The starting design was a 66-residue minibinder modelled against archease from the TACK group of archaea.

Target sequence: MGGFRFLEHLADAYIEAYGESYEECYENAGLAFFEVITDISLVEPREERIIEAEGEDLEALLYDWLEKLLIVVDLDGFLASKINVEYIRREDNMYRLKARILGEIYDPKKHISKNGVKAVTYHQMRVYRDEEGVKSRFILDL

Starting binder: RLFRDGFRRYRITPRYEDGSEVRLRARVSEDGRYLEAEIEGTGVSRAHLERLAANLRAYLERRYRR

Backbone model:
């Protein structure tokens, strides 16, 4: 029953998320985070988690946001399929974010396990606006 | 920077289908030497609260302690 397999690649997930607003961009970044872990189409939005994040700049805010999603998974296996970032505001030289994420606890009889996320990587993290809207790029260490 | 006044703060509020709620709060110093976590709940068992608190502390210790 035991065995092993050499893993030739520990591939990171490199993600670009976007939206017309910073709120929408960060919603889509959060959804991408959960899509790395599971098939979010199988996750029912039955329960919620309220999350607050902060950062001195938009990249630090994105990092804090995504790490708090990782904490939600590590606490009790909560998986989200809907995310509402209510606001992103700058107050006292600090960006602040408040969100509601909706989902349910992982159930091996219902959900698919794709990857585990070890960490959110701050290096190479970018948040910027161009003529198409707001974009973010980030790497998840799997 | 991720730290404000030397601390990073966490606030997460699970809300369940039956109307029960847990409020998780924590703060961690930049050097990881101070870690405080607080959990309270409405309509949840003590065992449930203790499990979430233990998991939060374990995560933060792993994240900030080497």
């Amino acid at each position: 029953m035991g065995g092993f397999r050499f893993l030739e690649h520990l591939a990171d997930a490199y993600i670009e998320a976007y939206g017309e607003s910073y709120e929408e961009c960060y919603e889509n970044a959060g959804l991408a985070f959960f899509e790395v872990i599971t098939d979010i189409s199988l996750v029912e939005p039955r329960e919620e988690r309220i999350i607050e994040a902060e950062g001195e700049d938009l990249e630090a805010l994105l990092y804090d946001w995504l790490e708090k999603l990782l904490i939600v998974v590590d606490l009790d296996g909560f998986l989200a399929s809907k995310i509402n970032v209510e606001y992103i505001r700058r107050e006292d030289n600090m960006y602040r974010l408040k969100a509601r994420i909706l989902g349910e606890i992982y159930d091996p009889k219902k959900h698919i396990s794709k990857n585990g996320v070890k960490a959110v990587t701050y290096h190479q993290m970018r948040v910027y606006r161009d003529e198409e809207g707001v974009k973010s790029r980030f790497i998840l260490d799997l | 920077r991720l730290f404000r006044d030397g601390f990073r703060r966490y606030r997460i509020t699970p809300r369940y289908e039956d109307g029960s709620e847990v409020r998780l709060r924590a703060r961690v110093s930049e050097d990881g030497r101070y870690l405080e976590a607080e959990i309270e709940g409405t309509g949840v068992s003590r065992a449930h609260l203790e499990r979430l608190a233990a998991n939060l502390r374990a995560y933060l210790e792993r994240r900030y302690r080497r």

The binder's first strand ran alongside a target strand, with R11, T13 and R15 pairing backbone to backbone with target E52, I50 and E48. Binder Y10, I12, L56 and Y59 covered a hydrophobic patch on a target helix, around I71 and L75, and salt bridges bordered the site. All structures and binding effects described here are computed estimates that only experiments could confirm. Each step made one or more swaps in the reference, the best binder up to that point.

In step 1, R11→K/N55→E left predicted binding about the same. Lysine preserved the strand pairing and the salt bridge with target E52. On the helix, glutamate still rested against target L75 but lost the hydrogen bond to its backbone. Neither swap was kept.

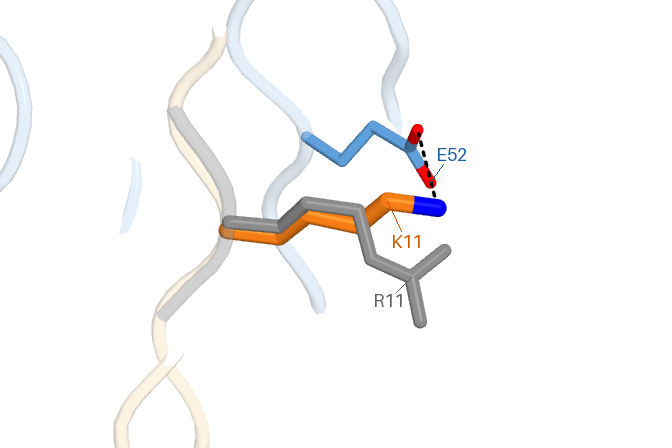
R11→K beside target E52, with the old side chain gray, the new one orange and target residues blue. These views use one predicted model apiece and draw its polar contacts as dashes; the text follows the consensus of the predictions, so the two can differ.

Step 2, R15→V/Y16→K/N55→M, was predicted to destabilize the complex greatly. The variant could not be placed reliably. The original residues had touched target E47, E48, I50 and L75, so the damage could have come from the binder's strand, its helix or both.

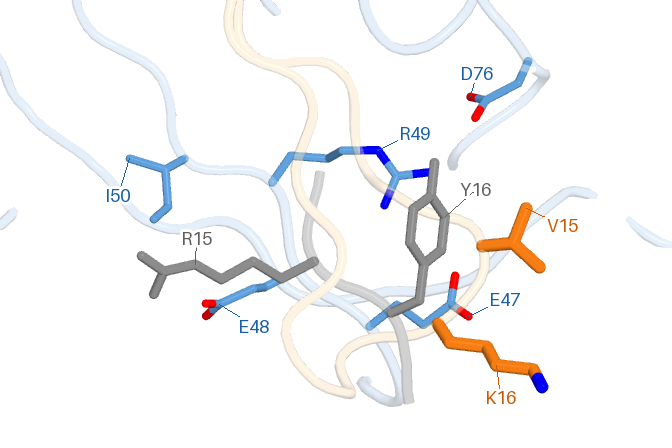
R15→V/Y16→K laid onto the reference pose, near target E47, E48, R49, I50 and D76.

With T13→V/E17→D in step 3, the modelled interaction got weaker. Valine only grazed target I50, and the strand's backbone bonds to target I50 and E52 disappeared. In the following loop, aspartate contacted target E47 and E48 but lost the salt bridge to target R46, perhaps because it is shorter than glutamate.

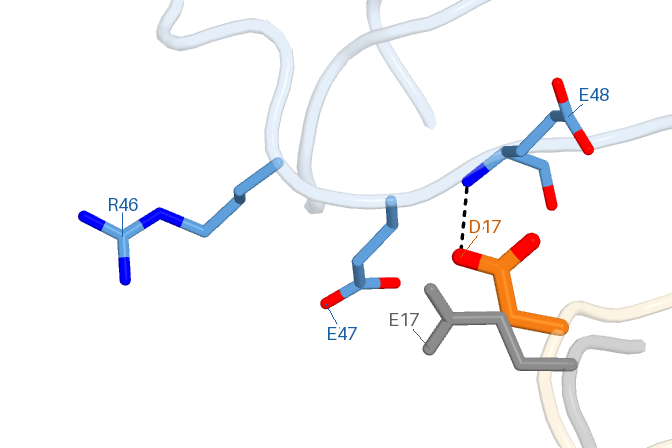
E17→D near target R46, E47 and E48, with the old binder laid onto the new pose.

The step 4 variant, L2→V/N55→Y, was predicted to bind far worse. L2, in the opening loop, had nestled against target A60 and Y63, while N55 had bonded to the backbone of target L75. Valine's shorter reach or tyrosine's bulk may have hurt, but no dependable pose emerged to distinguish them.

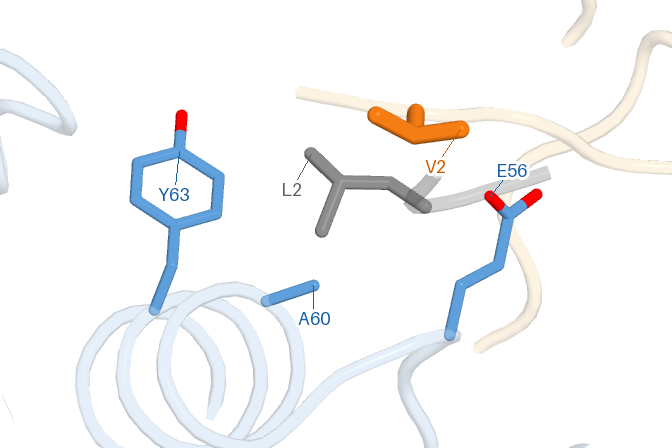
L2→V near target E56, A60 and Y63.

Step 5 tried R15→P alone, and the modelled interaction became much weaker. Arginine had offered target E48 both backbone pairing and a salt bridge. Proline has no backbone NH to donate, so it probably disrupted the pairing, although the variant's placement was uncertain.

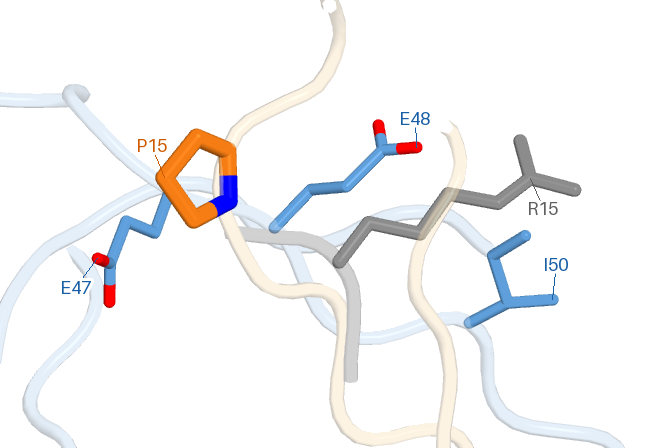
R15→P laid onto the reference pose, beside target E47, E48 and I50.

In step 6, L52→A/N55→D/L56→W was predicted to destabilize the complex severely. These helix positions had gathered around target L75 and D76. The swaps trimmed one leucine, enlarged another and added negative charge near an acidic surface. Without a trustworthy pose, all remained suspects.

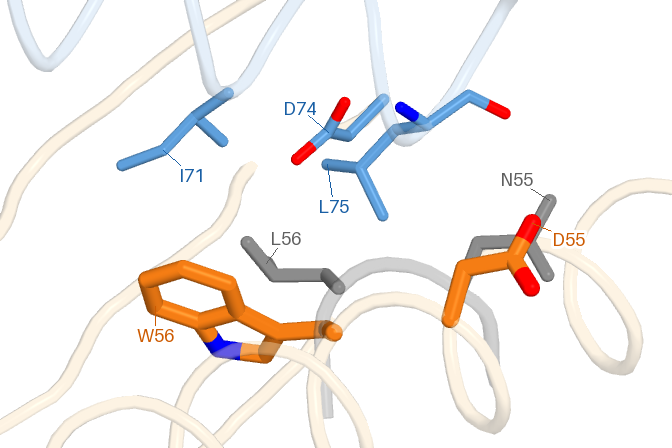
N55→D/L56→W near target I71, D74 and L75.

Step 7's E17→P was predicted to bind worse. Proline leaned on target E47 but gave up the salt bridge to target R46, and binder R9 and Y10 lost touch with target K68. Aspartate had forfeited the same bridge, suggesting that glutamate's charge and reach both mattered.

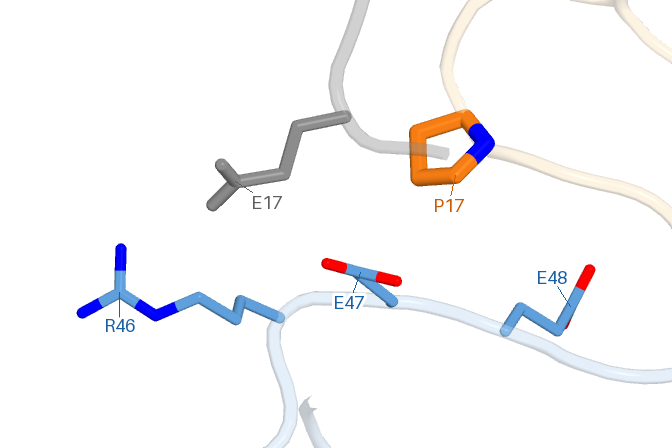
E17→P near target R46, E47 and E48.

The modelled interaction weakened sharply with Y10→F/Y16→R/Y59→F in step 8. No clear binding arrangement remained. Phenylalanine lacks the hydroxyl with which Y59 had presumably bonded to target E67, but the strand swaps, facing target K68, I71 and E47, could equally have been responsible.

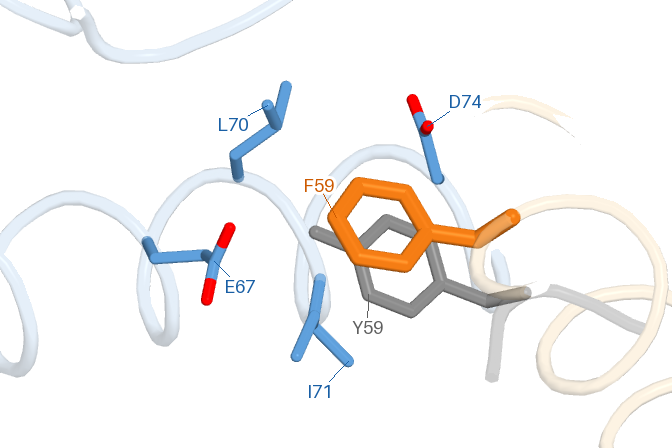
Y59→F among target E67, L70, I71 and D74.

Step 9 made the single swap L56→Y, which was predicted to bind much worse. Leucine had sat against target L75, and the variant found no convincing pose. Together with the earlier tryptophan variant, this suggested that the helix had little room there for an aromatic ring.

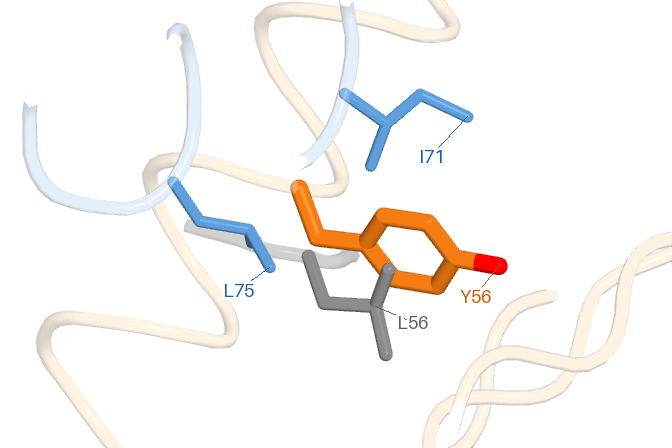
L56→Y beside target I71 and L75.

In step 10, E17→M/L24→K/R63→L was predicted to destabilize the complex heavily. It removed the charges that had paired with target R46 and E67, and put a lysine on the second strand near hydrophobic target L75. The pose was too uncertain to separate these effects, and the starting design remained the reference.

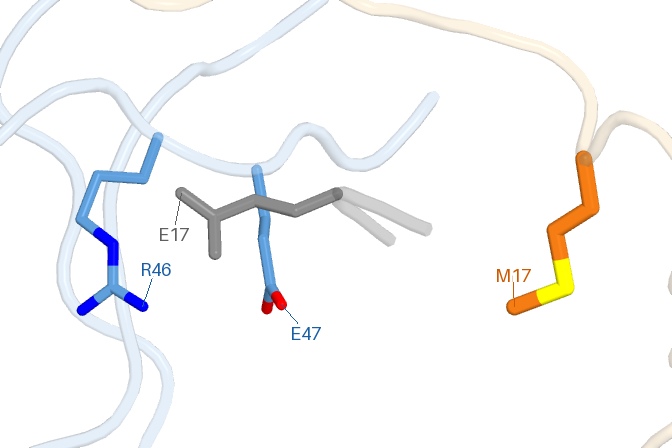
E17→M laid onto the reference pose, near target R46 and E47.

Step 11, P14→M/R46→P, was predicted to stabilize the complex. Methionine kept the strand's contact with target R49 and also reached target L75. Binder L24 settled against that leucine too, and the backbone of binder E17 bonded to target E47. Binder position 46, in the helix, had no lasting target contact before or after, so methionine's longer nonpolar chain was the likelier cause, though it was not tested alone. Both swaps entered the reference.

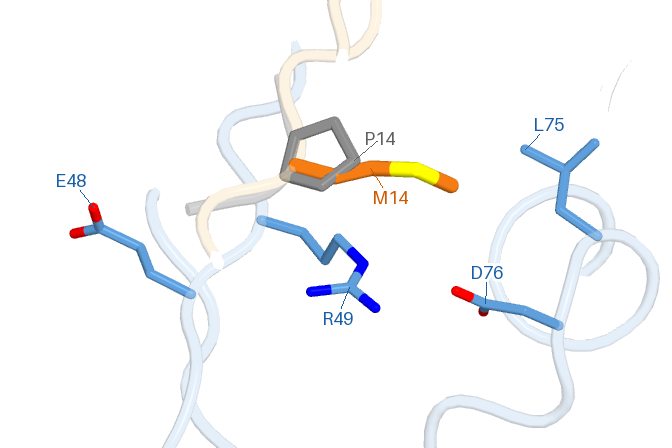
P14→M near target E48, R49, L75 and D76.

R11→A, in step 12, left the modelled interaction essentially unchanged. In the new reference, R11 held target E52 only through its backbone, and alanine did the same. The side chain therefore seemed dispensable, but the swap was not retained.

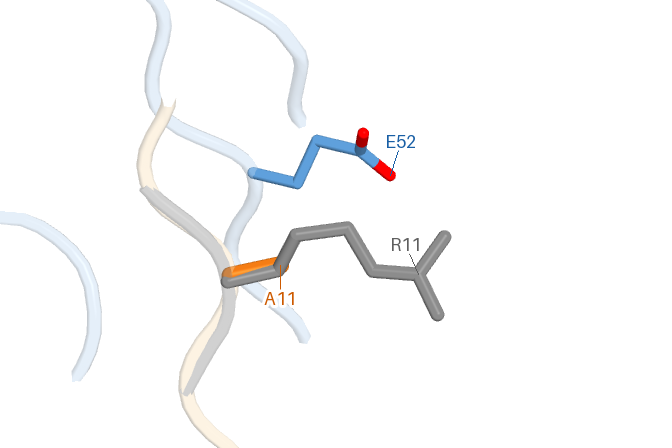
R11→A beside target E52.

Step 13's Y10→R was predicted to bind far worse. Arginine formed salt bridges with target D64 and E67 but abandoned target I71. Along the strand, a hydrogen bond to target K68 and packing against target I50 and E48 were also lost. The added charge pairs apparently could not replace a ring covering the hydrophobic patch.

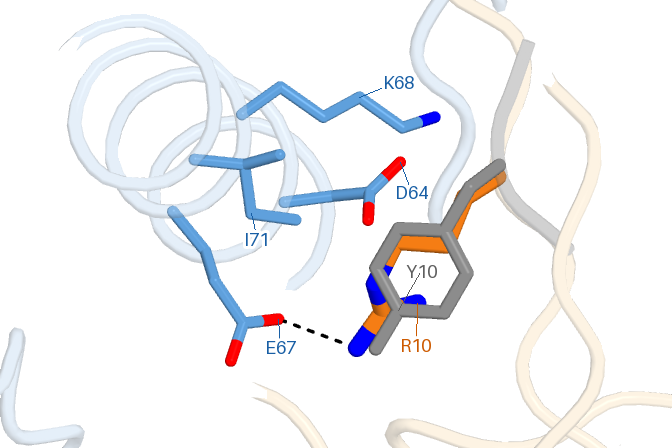
Y10→R among target D64, E67, K68 and I71.

With R11→L/R15→P in step 14, the modelled interaction got much weaker. Backbone pairing with target E52 and E48 vanished, as did the salt bridge to E48, although proline still touched target I50. Since proline had been damaging alone, it was probably enough to explain the result.

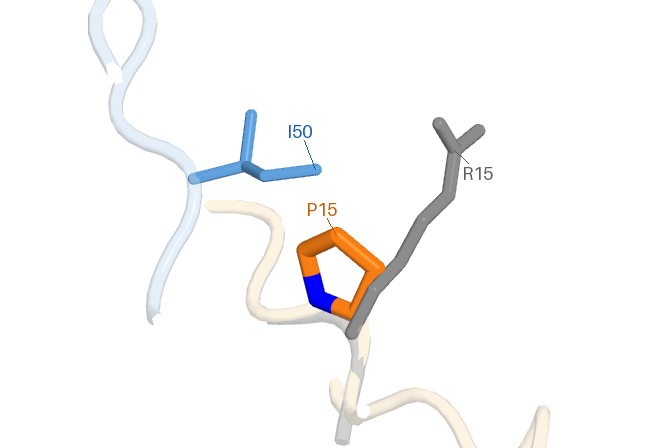
R15→P beside target I50, with the old binder laid onto the new pose.

Step 15, R4→H/R15→W, was predicted to destabilize the complex substantially. Histidine, in the opening loop, stayed against target M94 but traded its salt bridge with target E54 for contact with target E56. Tryptophan kept the backbone pairing with target E48 but lost the side-chain contacts there, and binder R11 came unpaired from target E52. The bulky ring may have strained the strand, though histidine could have shared the blame.

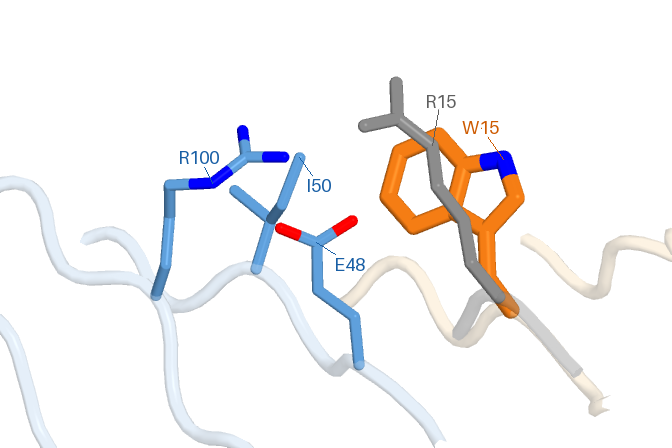
R15→W near target E48, I50 and R100.

In step 16, R1→Y made the modelled interaction stronger. The terminal residue exchanged its packing and salt bridge with target E56 for backbone hydrogen bonds to target E56 and Y122, while binder M14 slipped off target L75. These contacts did not clearly explain the preference for tyrosine. The swap joined the reference.

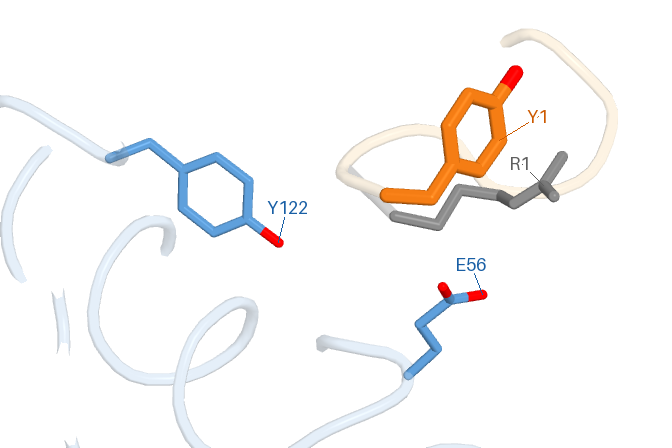
R1→Y near target E56 and Y122.

Step 17's R4→I/R15→F/I39→L was predicted to bind better. Isoleucine still lay against target E54 and M94. Phenylalanine preserved the strand pairing, covered target E48 and I50, and added a backbone bond to target R49. Removing the arginines cost salt bridges but may have relieved repulsion from target R96 and R100. Step 15 had removed the same charges, so side-chain fit probably mattered too. Elsewhere, binder Y16 and Y64 gained hydrogen bonds to target D76 and E67, respectively. Position 39, on the third strand, made no persistent target contact. All three swaps were kept, their individual shares unknown.

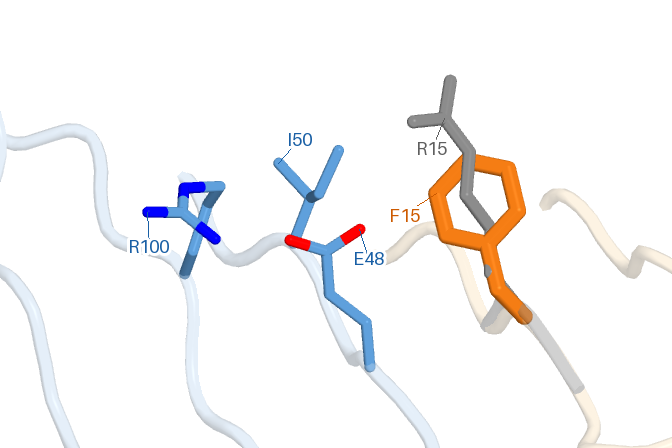
R15→F near target E48, I50 and R100.

That variant was the best overall and was predicted to bind far better than the start. It carried R1→Y/R4→I/P14→M/R15→F/I39→L/R46→P.

Final binder: YLFIDGFRRYRITMFYEDGSEVRLRARVSEDGRYLEAELEGTGVSPAHLERLAANLRAYLERRYRR

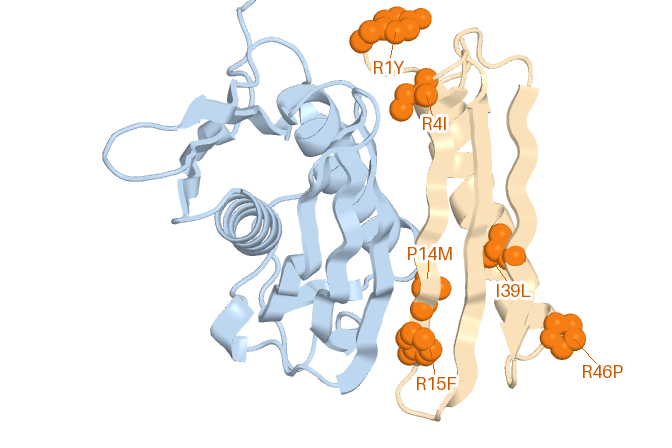
The final complex, with the target pale blue, the binder pale orange and side chains changed from the start as orange spheres.

For this target, the predictions favor a binder strand whose positions 11, 13 and 15 pair with target E52, I50 and E48. Position 11 tolerated alanine, and position 15 accommodated phenylalanine. They also favor nonpolar cover over target I71, V72 and L75, supplied by tyrosines at binder positions 10 and 59, isoleucine at 12, leucines at 24, 52 and 56, and methionine at 14, which touched target L75 again in the final model.

Around that core, the favored design had tyrosine at position 1, isoleucine at 4 beside target M94, glutamate at 17 for target R46, and arginines at 8, 62 and 63 for target D64, E67 and D74. The predictions argue against proline at binder position 15, a large aromatic ring at 56, giving up the salt bridge at 17, and exchanging the ring at 10 for a positive charge, even when that creates new salt bridges.